Interviewer: The target is a type II toxin-antitoxin system VapC family toxin from Eggerthellaceae: MIVLDSNAAINIVKNTDEGKALQALILDNEEVIAPDLFVYEVSNIVRNYIQFKNTDIKTAMDFGRNACGLVDGFVNCEDMWDEVTAEAVHNQHSSYDIFYFVLARRNNATLFTLDKKLQEICVKNKVNCVYLDEEF

The starting minibinder is: NFEERKEFALEIVEKLYIYYKDKDDNFAWQLDRLIERLEEVDDEDDLKFLIRLFRHFVKVFIEFEEIEEENQ

Predicted starting complex, target first:
Amino acid sequence: MIVLDSNAAINIVKNTDEGKALQALILDNEEVIAPDLFVYEVSNIVRNYIQFKNTDIKTAMDFGRNACGLVDGFVNCEDMWDEVTAEAVHNQHSSYDIFYFVLARRNNATLFTLDKKLQEICVKNKVNCVYLDEEF
Amino acid sequence: NFEERKEFALEIVEKLYIYYKDKDDNFAWQLDRLIERLEEVDDEDDLKFLIRLFRHFVKVFIEFEEIEEENQ
Repeated sequence: MIVLDSNAAINIVKNTDEGKALQALILDNEEVIAPDLFVYEVSNIVRNYIQFKNTDIKTAMDFGRNACGLVDGFVNCEDMWDEVTAEAVHNQHSSYDIFYFVLARRNNATLFTLDKKLQEICVKNKVNCVYLDEEF
Repeated sequence: NFEERKEFALEIVEKLYIYYKDKDDNFAWQLDRLIERLEEVDDEDDLKFLIRLFRHFVKVFIEFEEIEEENQ
């Protein structure tokens, strides 16, 4: 089971080197989940492509559609906000990324993130994450 | 030749997997998935990519081992 963050998903759909590496670690029929926050983040990423990167609207919307399509199930953030808040304070980190950490911990899943600070939080707390960062 | 380089890469990754499978489940998990991709590879560029990925896994693993040691 995999918890996929939105930036990792965008790298996969854009077929970057990091995206290819992430996809190589996913087995056929492996379940991919994300907090529903993922959808809000993807929407904002797509908006940035259209508004600030001069990306064709159809192409940018396809990035978002395909990124959401990688996820087999979304988990309601309302079900974990209190645990997320506690962990964000404990780890001195903004709560948005901690939704992914908490979801991975609850499901004994591997967190697919390229964010080095979030990976360090995973390692310190014995939560599985990929050993792949933005320096790849 | 390609097959010789592929078999050599597999040997190295498999030896690390055997050593770490009882010591670090997360690193072993990633090595095991890399072994599966190496077994399937049939193209020189794809083999080079998987070797690059292996080197990166080891680099990141070493960085995280240092963090864990500091927290003990």

Designer: All structures and binding changes here come from a structure prediction model's assessment of each interface, not from measurement.

Interviewer: What do the binder mutations R37→V, L53→M and I67→N do?

Designer: R37 hydrogen-bonds to the target backbone at A24 and I26, L53 touches target A21 and F136, and I67 meets target E120 and K124. Predicted binding is sharply reduced, so the starting design remains our template, the best so far. No reliable pose emerges to explain why.

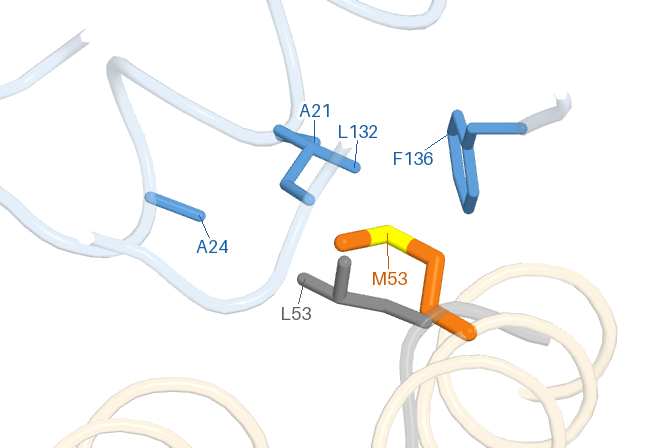
L53→M overlaid on the template pose, with the old side chain gray, the new orange, and target A21, A24, L132 and F136 blue. Here and below, any dashes link polar atoms that lie close in one sampled model; the discussion ignores those that don't recur across predictions.

Interviewer: And R37→L, V60→E and E63→H?

Designer: R37 holds the target backbone, V60 touches target Y131, and E63 pairs with target K116. The modelled interaction gets much weaker. The binder sits differently, with L37 and E60 disengaged and H63 against target K126. Losing arginine's hydrogen bonds may contribute.

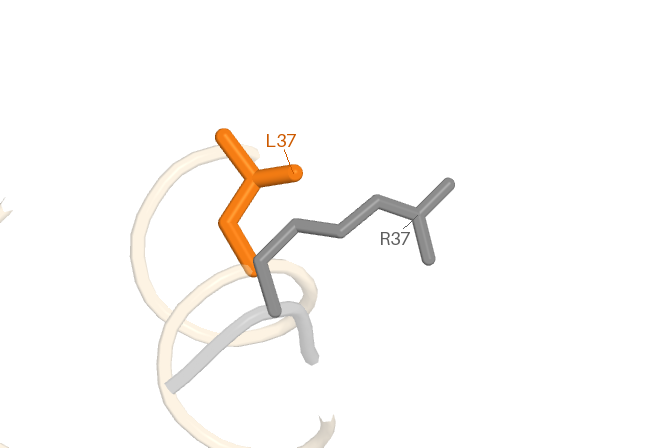
R37→L, with the old binder overlaid on the new pose.

Interviewer: What about Q30→M, R33→Q and F61→Y?

Designer: Q30 bonds to the target backbone at C129 and Y131, R33 engages target L25, L27 and E30, and F61 touches target Y131. This mutant is far less likely to bind, by the model. Its placement is uncertain, but methionine cannot reproduce glutamine's hydrogen bonds, a plausible cost.

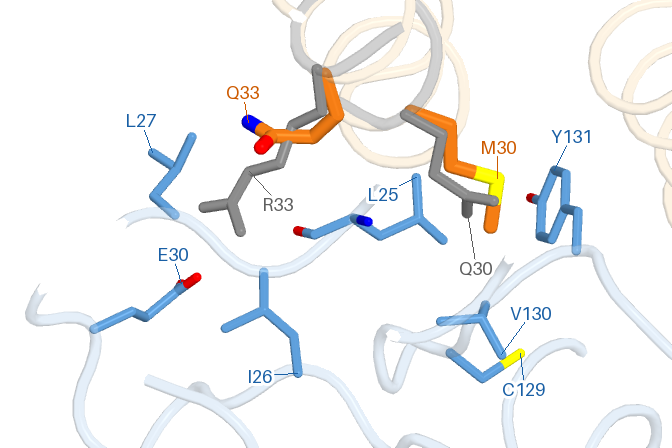
R33→Q and Q30→M overlaid on the template pose, with target L25, I26, L27, E30, C129, V130 and Y131.

Interviewer: How do R37→Y, F57→H and I67→L fare?

Designer: R37 grips the target backbone, F57 lies against target L25 and Y131, and I67 meets target E120 and K124. Predicted affinity decreases steeply, and no dependable complex forms. Removing arginine or putting polar histidine into a hydrophobic contact could be responsible.

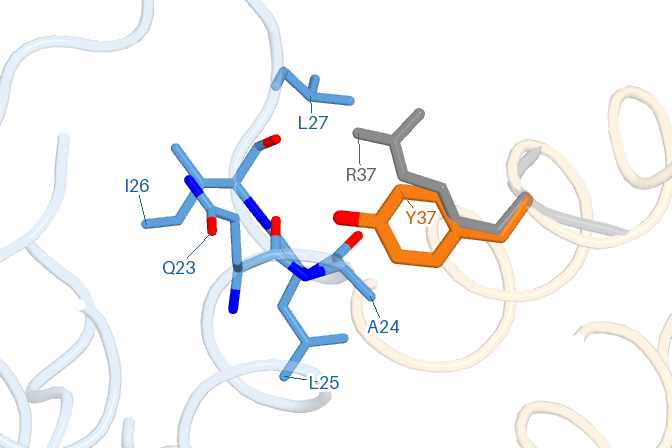
R37→Y overlaid on the template pose, with target Q23, A24, L25, I26 and L27.

Interviewer: What happens with I18→N and F57→I?

Designer: I18, in the binder's first helix, has no stable target contact, while F57, in the third, touches target L25 and Y131. Predicted binding is improved, and this becomes the template. N18 stays off the interface, I57 keeps both partners, and binder W29 gains target V130. A smaller hydrophobic residue may fit better at 57, though neither mutation is isolated.

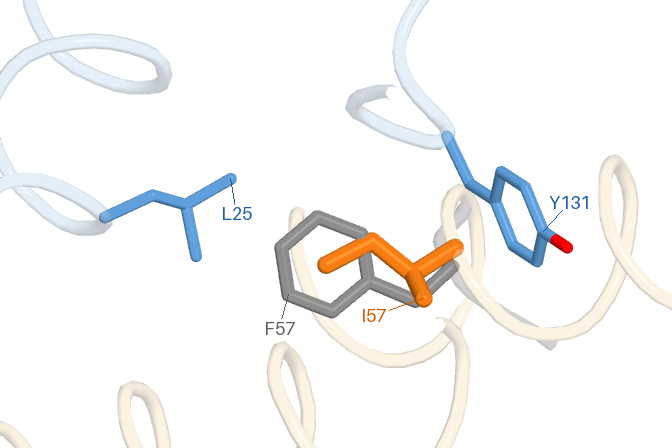
F57→I with target L25 and Y131.

Interviewer: And R33→K, V60→R and I67→F?

Designer: R33 bonds to target E30 and the L25 backbone, V60 touches target Y131, and I67 grazes target E120. The mutant underperforms in silico. K33 keeps its packing but loses those bonds, R60 pairs with target D133, and F67 rests on target E120. Binder E63 also loses its salt bridge to target K116, so the polar losses may outweigh the gains.

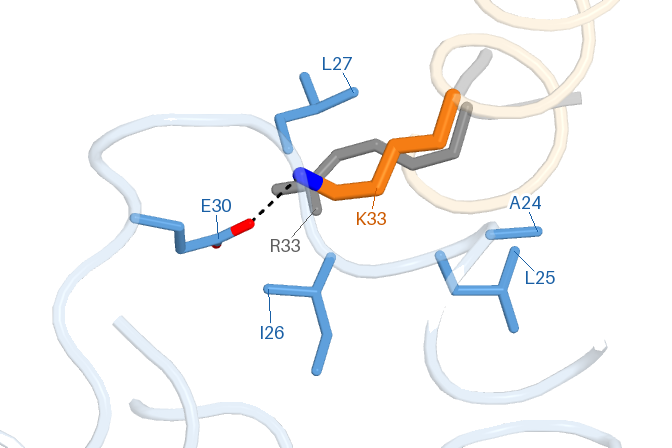
R33→K with target A24, L25, I26, L27 and E30.

Interviewer: What about Q30→R with R37→M?

Designer: Both original residues hydrogen-bond to the target backbone from the binder's second helix. Predicted binding falls greatly. The pose shifts, neither replacement holds a contact, and binder W29 leaves target T110 and F112. Those hydrogen bonds probably help position the helix.

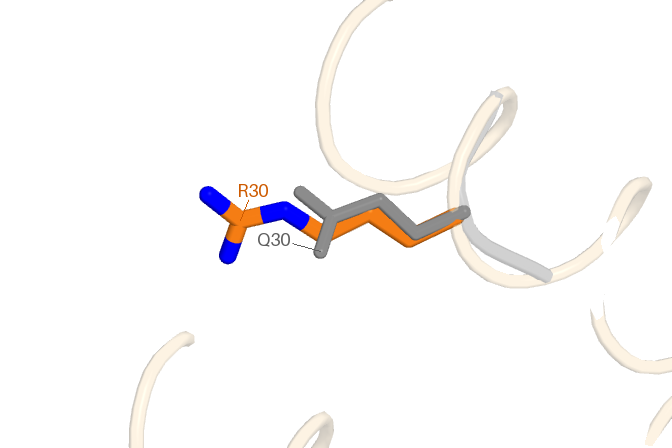
Q30→R, with the old binder overlaid on the new pose.

Interviewer: How about D24→E, R33→Q and R52→V?

Designer: Binder loop residue D24 brushes target Y131, while R33 and R52 form salt bridges with target E30 and D17, respectively. The modelled interaction weakens greatly. E24 is disengaged, Q33 keeps the backbone bond to target L25, and V52 still touches target F136. Both bridges disappear, suggesting that positive charge matters here.

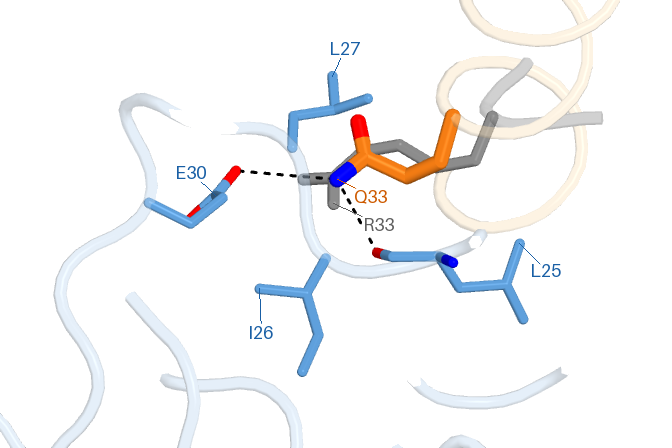
R33→Q with target L25, I26, L27 and E30.

Interviewer: What do F27→Q, L50→V and F61→L do?

Designer: Both phenylalanines lie against target Y131, and L50 skims target A24. By the model, binding becomes much less likely. There is no trustworthy pose, but stripping aromatic packing from that tyrosine is a possible cause.

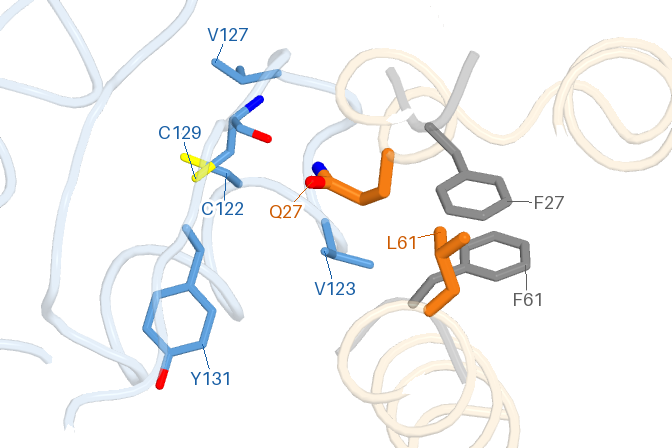
F27→Q and F61→L with target C122, V123, V127, C129 and Y131.

Interviewer: And L53→V, I57→Y and I67→R?

Designer: L53 touches target A21 and F136, I57 meets target L25 and Y131, and I67 grazes target E120. Predicted affinity drops sharply. V53 keeps its partners, Y57 trades target Y131 for L132, and R67 pairs with target E120 but approaches positive K116. Tyrosine may be too bulky or polar at 57, and charge repulsion could add to the cost.

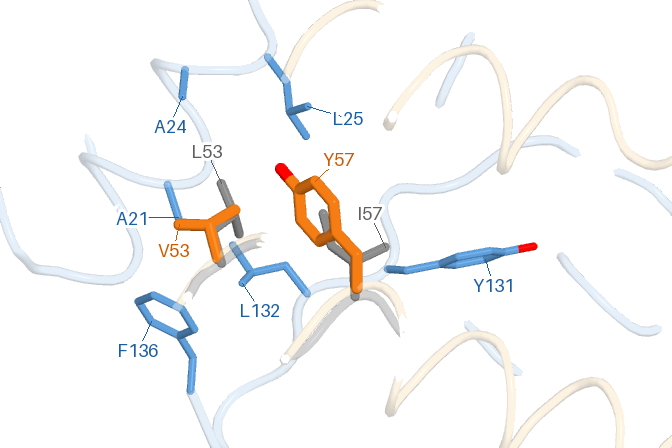
L53→V and I57→Y with target A21, A24, L25, Y131, L132 and F136.

Interviewer: What comes of Q30→N, L53→W and V60→R?

Designer: Q30 bonds to the target backbone, L53 contacts target A21 and F136, and V60 touches target Y131. Predicted binding is reduced. N30 preserves the bonds, W53 adds target A24 and L25, and R60 reaches target Q119 and D133. However, binder R37 and H56 lose backbone bonds to target I26 and D133, respectively, perhaps because tryptophan crowds the interface.

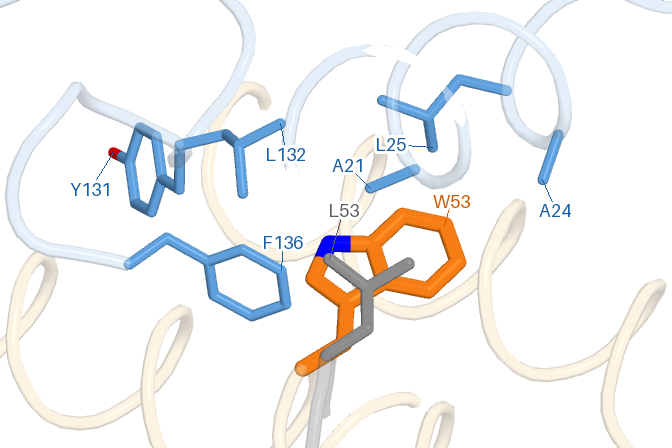
L53→W with target A21, A24, L25, Y131, L132 and F136.

Interviewer: What about R33→F and R52→K?

Designer: R33 pairs with target E30 and R52 with target D17, and they bond to the target backbone at L25 and F136, respectively. The mutant underperforms badly in silico. F33 offers only packing, while K52 keeps its salt bridge but loses its backbone bond. Packing apparently cannot replace these polar links.

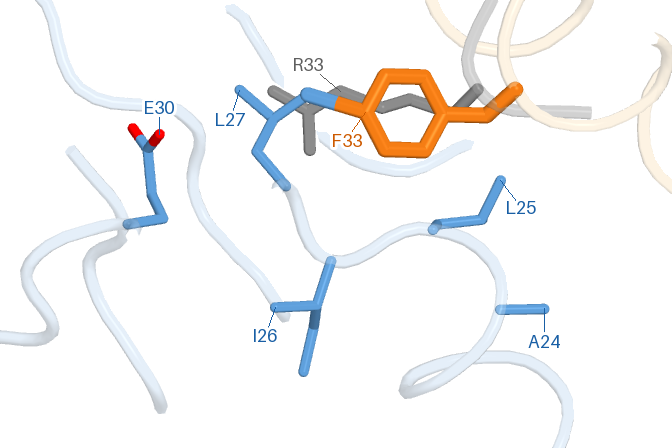
R33→F with target A24, L25, I26, L27 and E30.

Interviewer: And N26→K, W29→D and Q30→G?

Designer: N26 and Q30 hydrogen-bond to target C129 and Y131, while W29 covers target T110, F112 and V130. The modelled interaction gets far weaker, with no convincing placement. Losing both amides and a large ring probably unmoors the binder's second helix, which glycine may also destabilize.

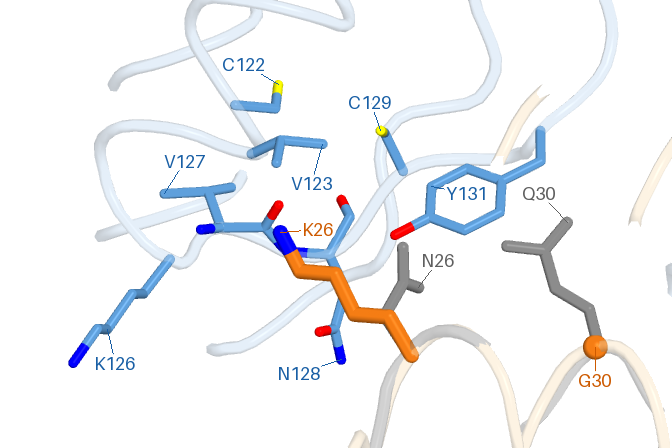
N26→K and Q30→G overlaid on the template pose, with target C122, V123, K126, V127, N128, C129 and Y131.

Interviewer: How do F49→Y, F61→Q and I67→K fare?

Designer: F49 sits among target D17, K20, A21 and F136, F61 touches target Y131, and I67 brushes target E120. Predicted affinity decreases. Y49 bonds to the target backbone, Q61 bonds to target Y131, and K67 pairs with target E120, but binder I57 loses target L25. The new polar contacts may not repay the cost of shedding water.

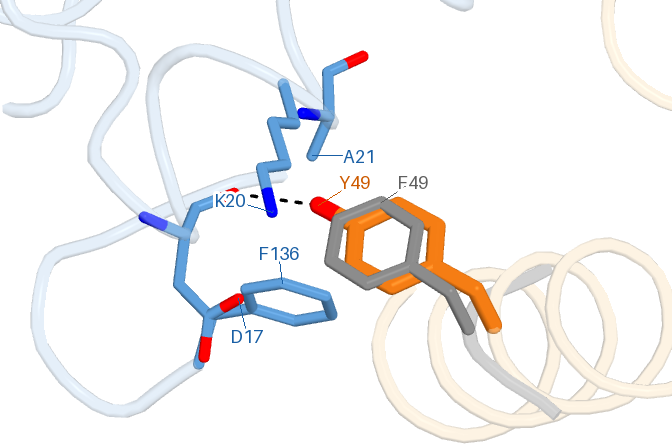
F49→Y with target D17, K20, A21 and F136.

Interviewer: What happens with V60→R, F64→L and I67→F?

Designer: V60 touches target Y131, F64 spans target K116, Q119, E120, V123 and Y131, and I67 grazes target E120. The modelled interaction gets stronger, making this the template. R60 pairs with target D133 and bonds to target Q119 and the K116 backbone, despite that lysine's like charge. L64 gives up target K116, and F67 covers target E120 and V123. R60 and F67 already appear in a losing mutant, so the smaller L64 may make room for them, or keeping R33 may be the difference.

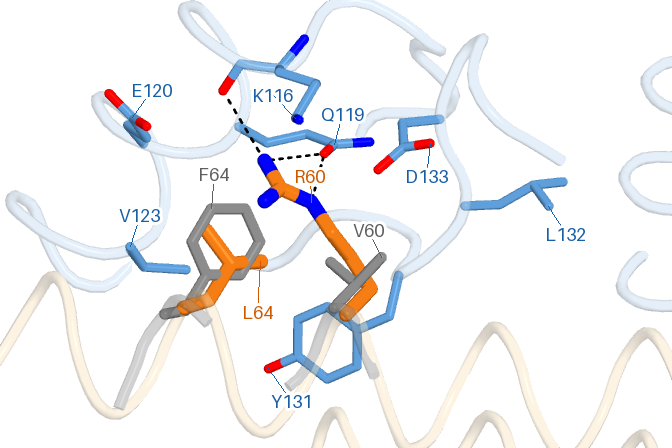
F64→L and V60→R with target K116, Q119, E120, V123, Y131, L132 and D133.

Interviewer: And D32→Y, R33→K and E36→V?

Designer: D32 has no lasting target contact, R33 engages target L25, L27 and E30, and E36 skims target L27. The mutant outperforms the template in silico and replaces it. Y32, V36 and binder W29 gather against target L27, and this time K33 keeps both the backbone bond and the salt bridge. Hydrophobic neighbours probably suit that leucine better than acidic ones, although no single mutation can take the credit.

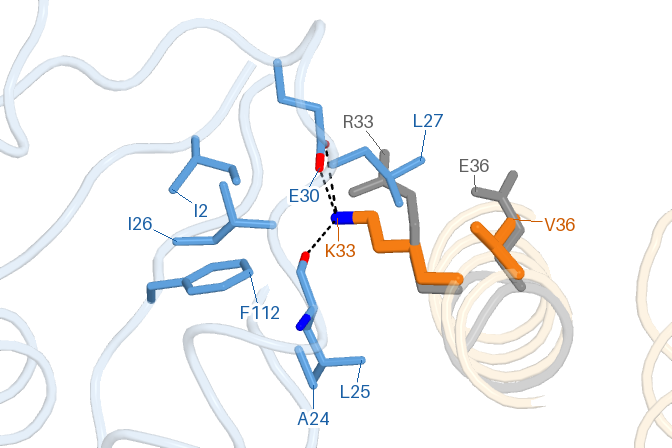
R33→K and E36→V with target I2, A24, L25, I26, L27, E30 and F112.

Interviewer: Which design is best overall?

Designer: That one, carrying I18→N, D32→Y, R33→K, E36→V, F57→I, V60→R, F64→L and I67→F. Its predicted binding is far better than the starting design's, and its interface is modelled confidently: NFEERKEFALEIVEKLYNYYKDKDDNFAWQLYKLIVRLEEVDDEDDLKFLIRLFRHIVKRFIELEEFEEENQ

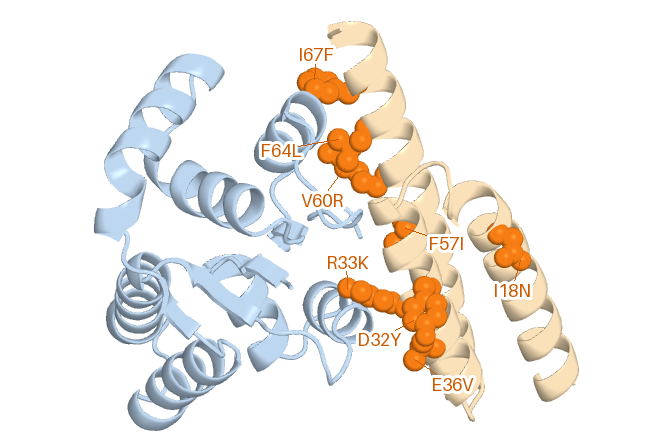
The final complex, with the target pale blue, the binder pale orange and side chains changed from the start as orange spheres.

Interviewer: What does this target want from a binder?

Designer: On the binder's second helix, the predictions favor side chains that hydrogen-bond to the target backbone: the amides N26 and Q30 along the target loop around C129, and R37 at target A24 and I26. They also favor a positive residue at 33 that reaches target E30 and the L25 backbone, with hydrophobic W29, Y32 and V36 around target L27.

On the third helix, they favor F49 and L53 against target A21 and F136, R52 beside target D17, and H56 beside target D133. Target Y131 is best surrounded by hydrophobic binder residues, here F27, I57, F61 and L64. R60 is favored in combination with L64 and F67.

The predictions argue against removing the backbone hydrogen bonds, neutralizing binder positions 33 and 52, or placing polar side chains at 27, 57 and 61. These lessons all come from combined mutations, so each position's role remains an inference.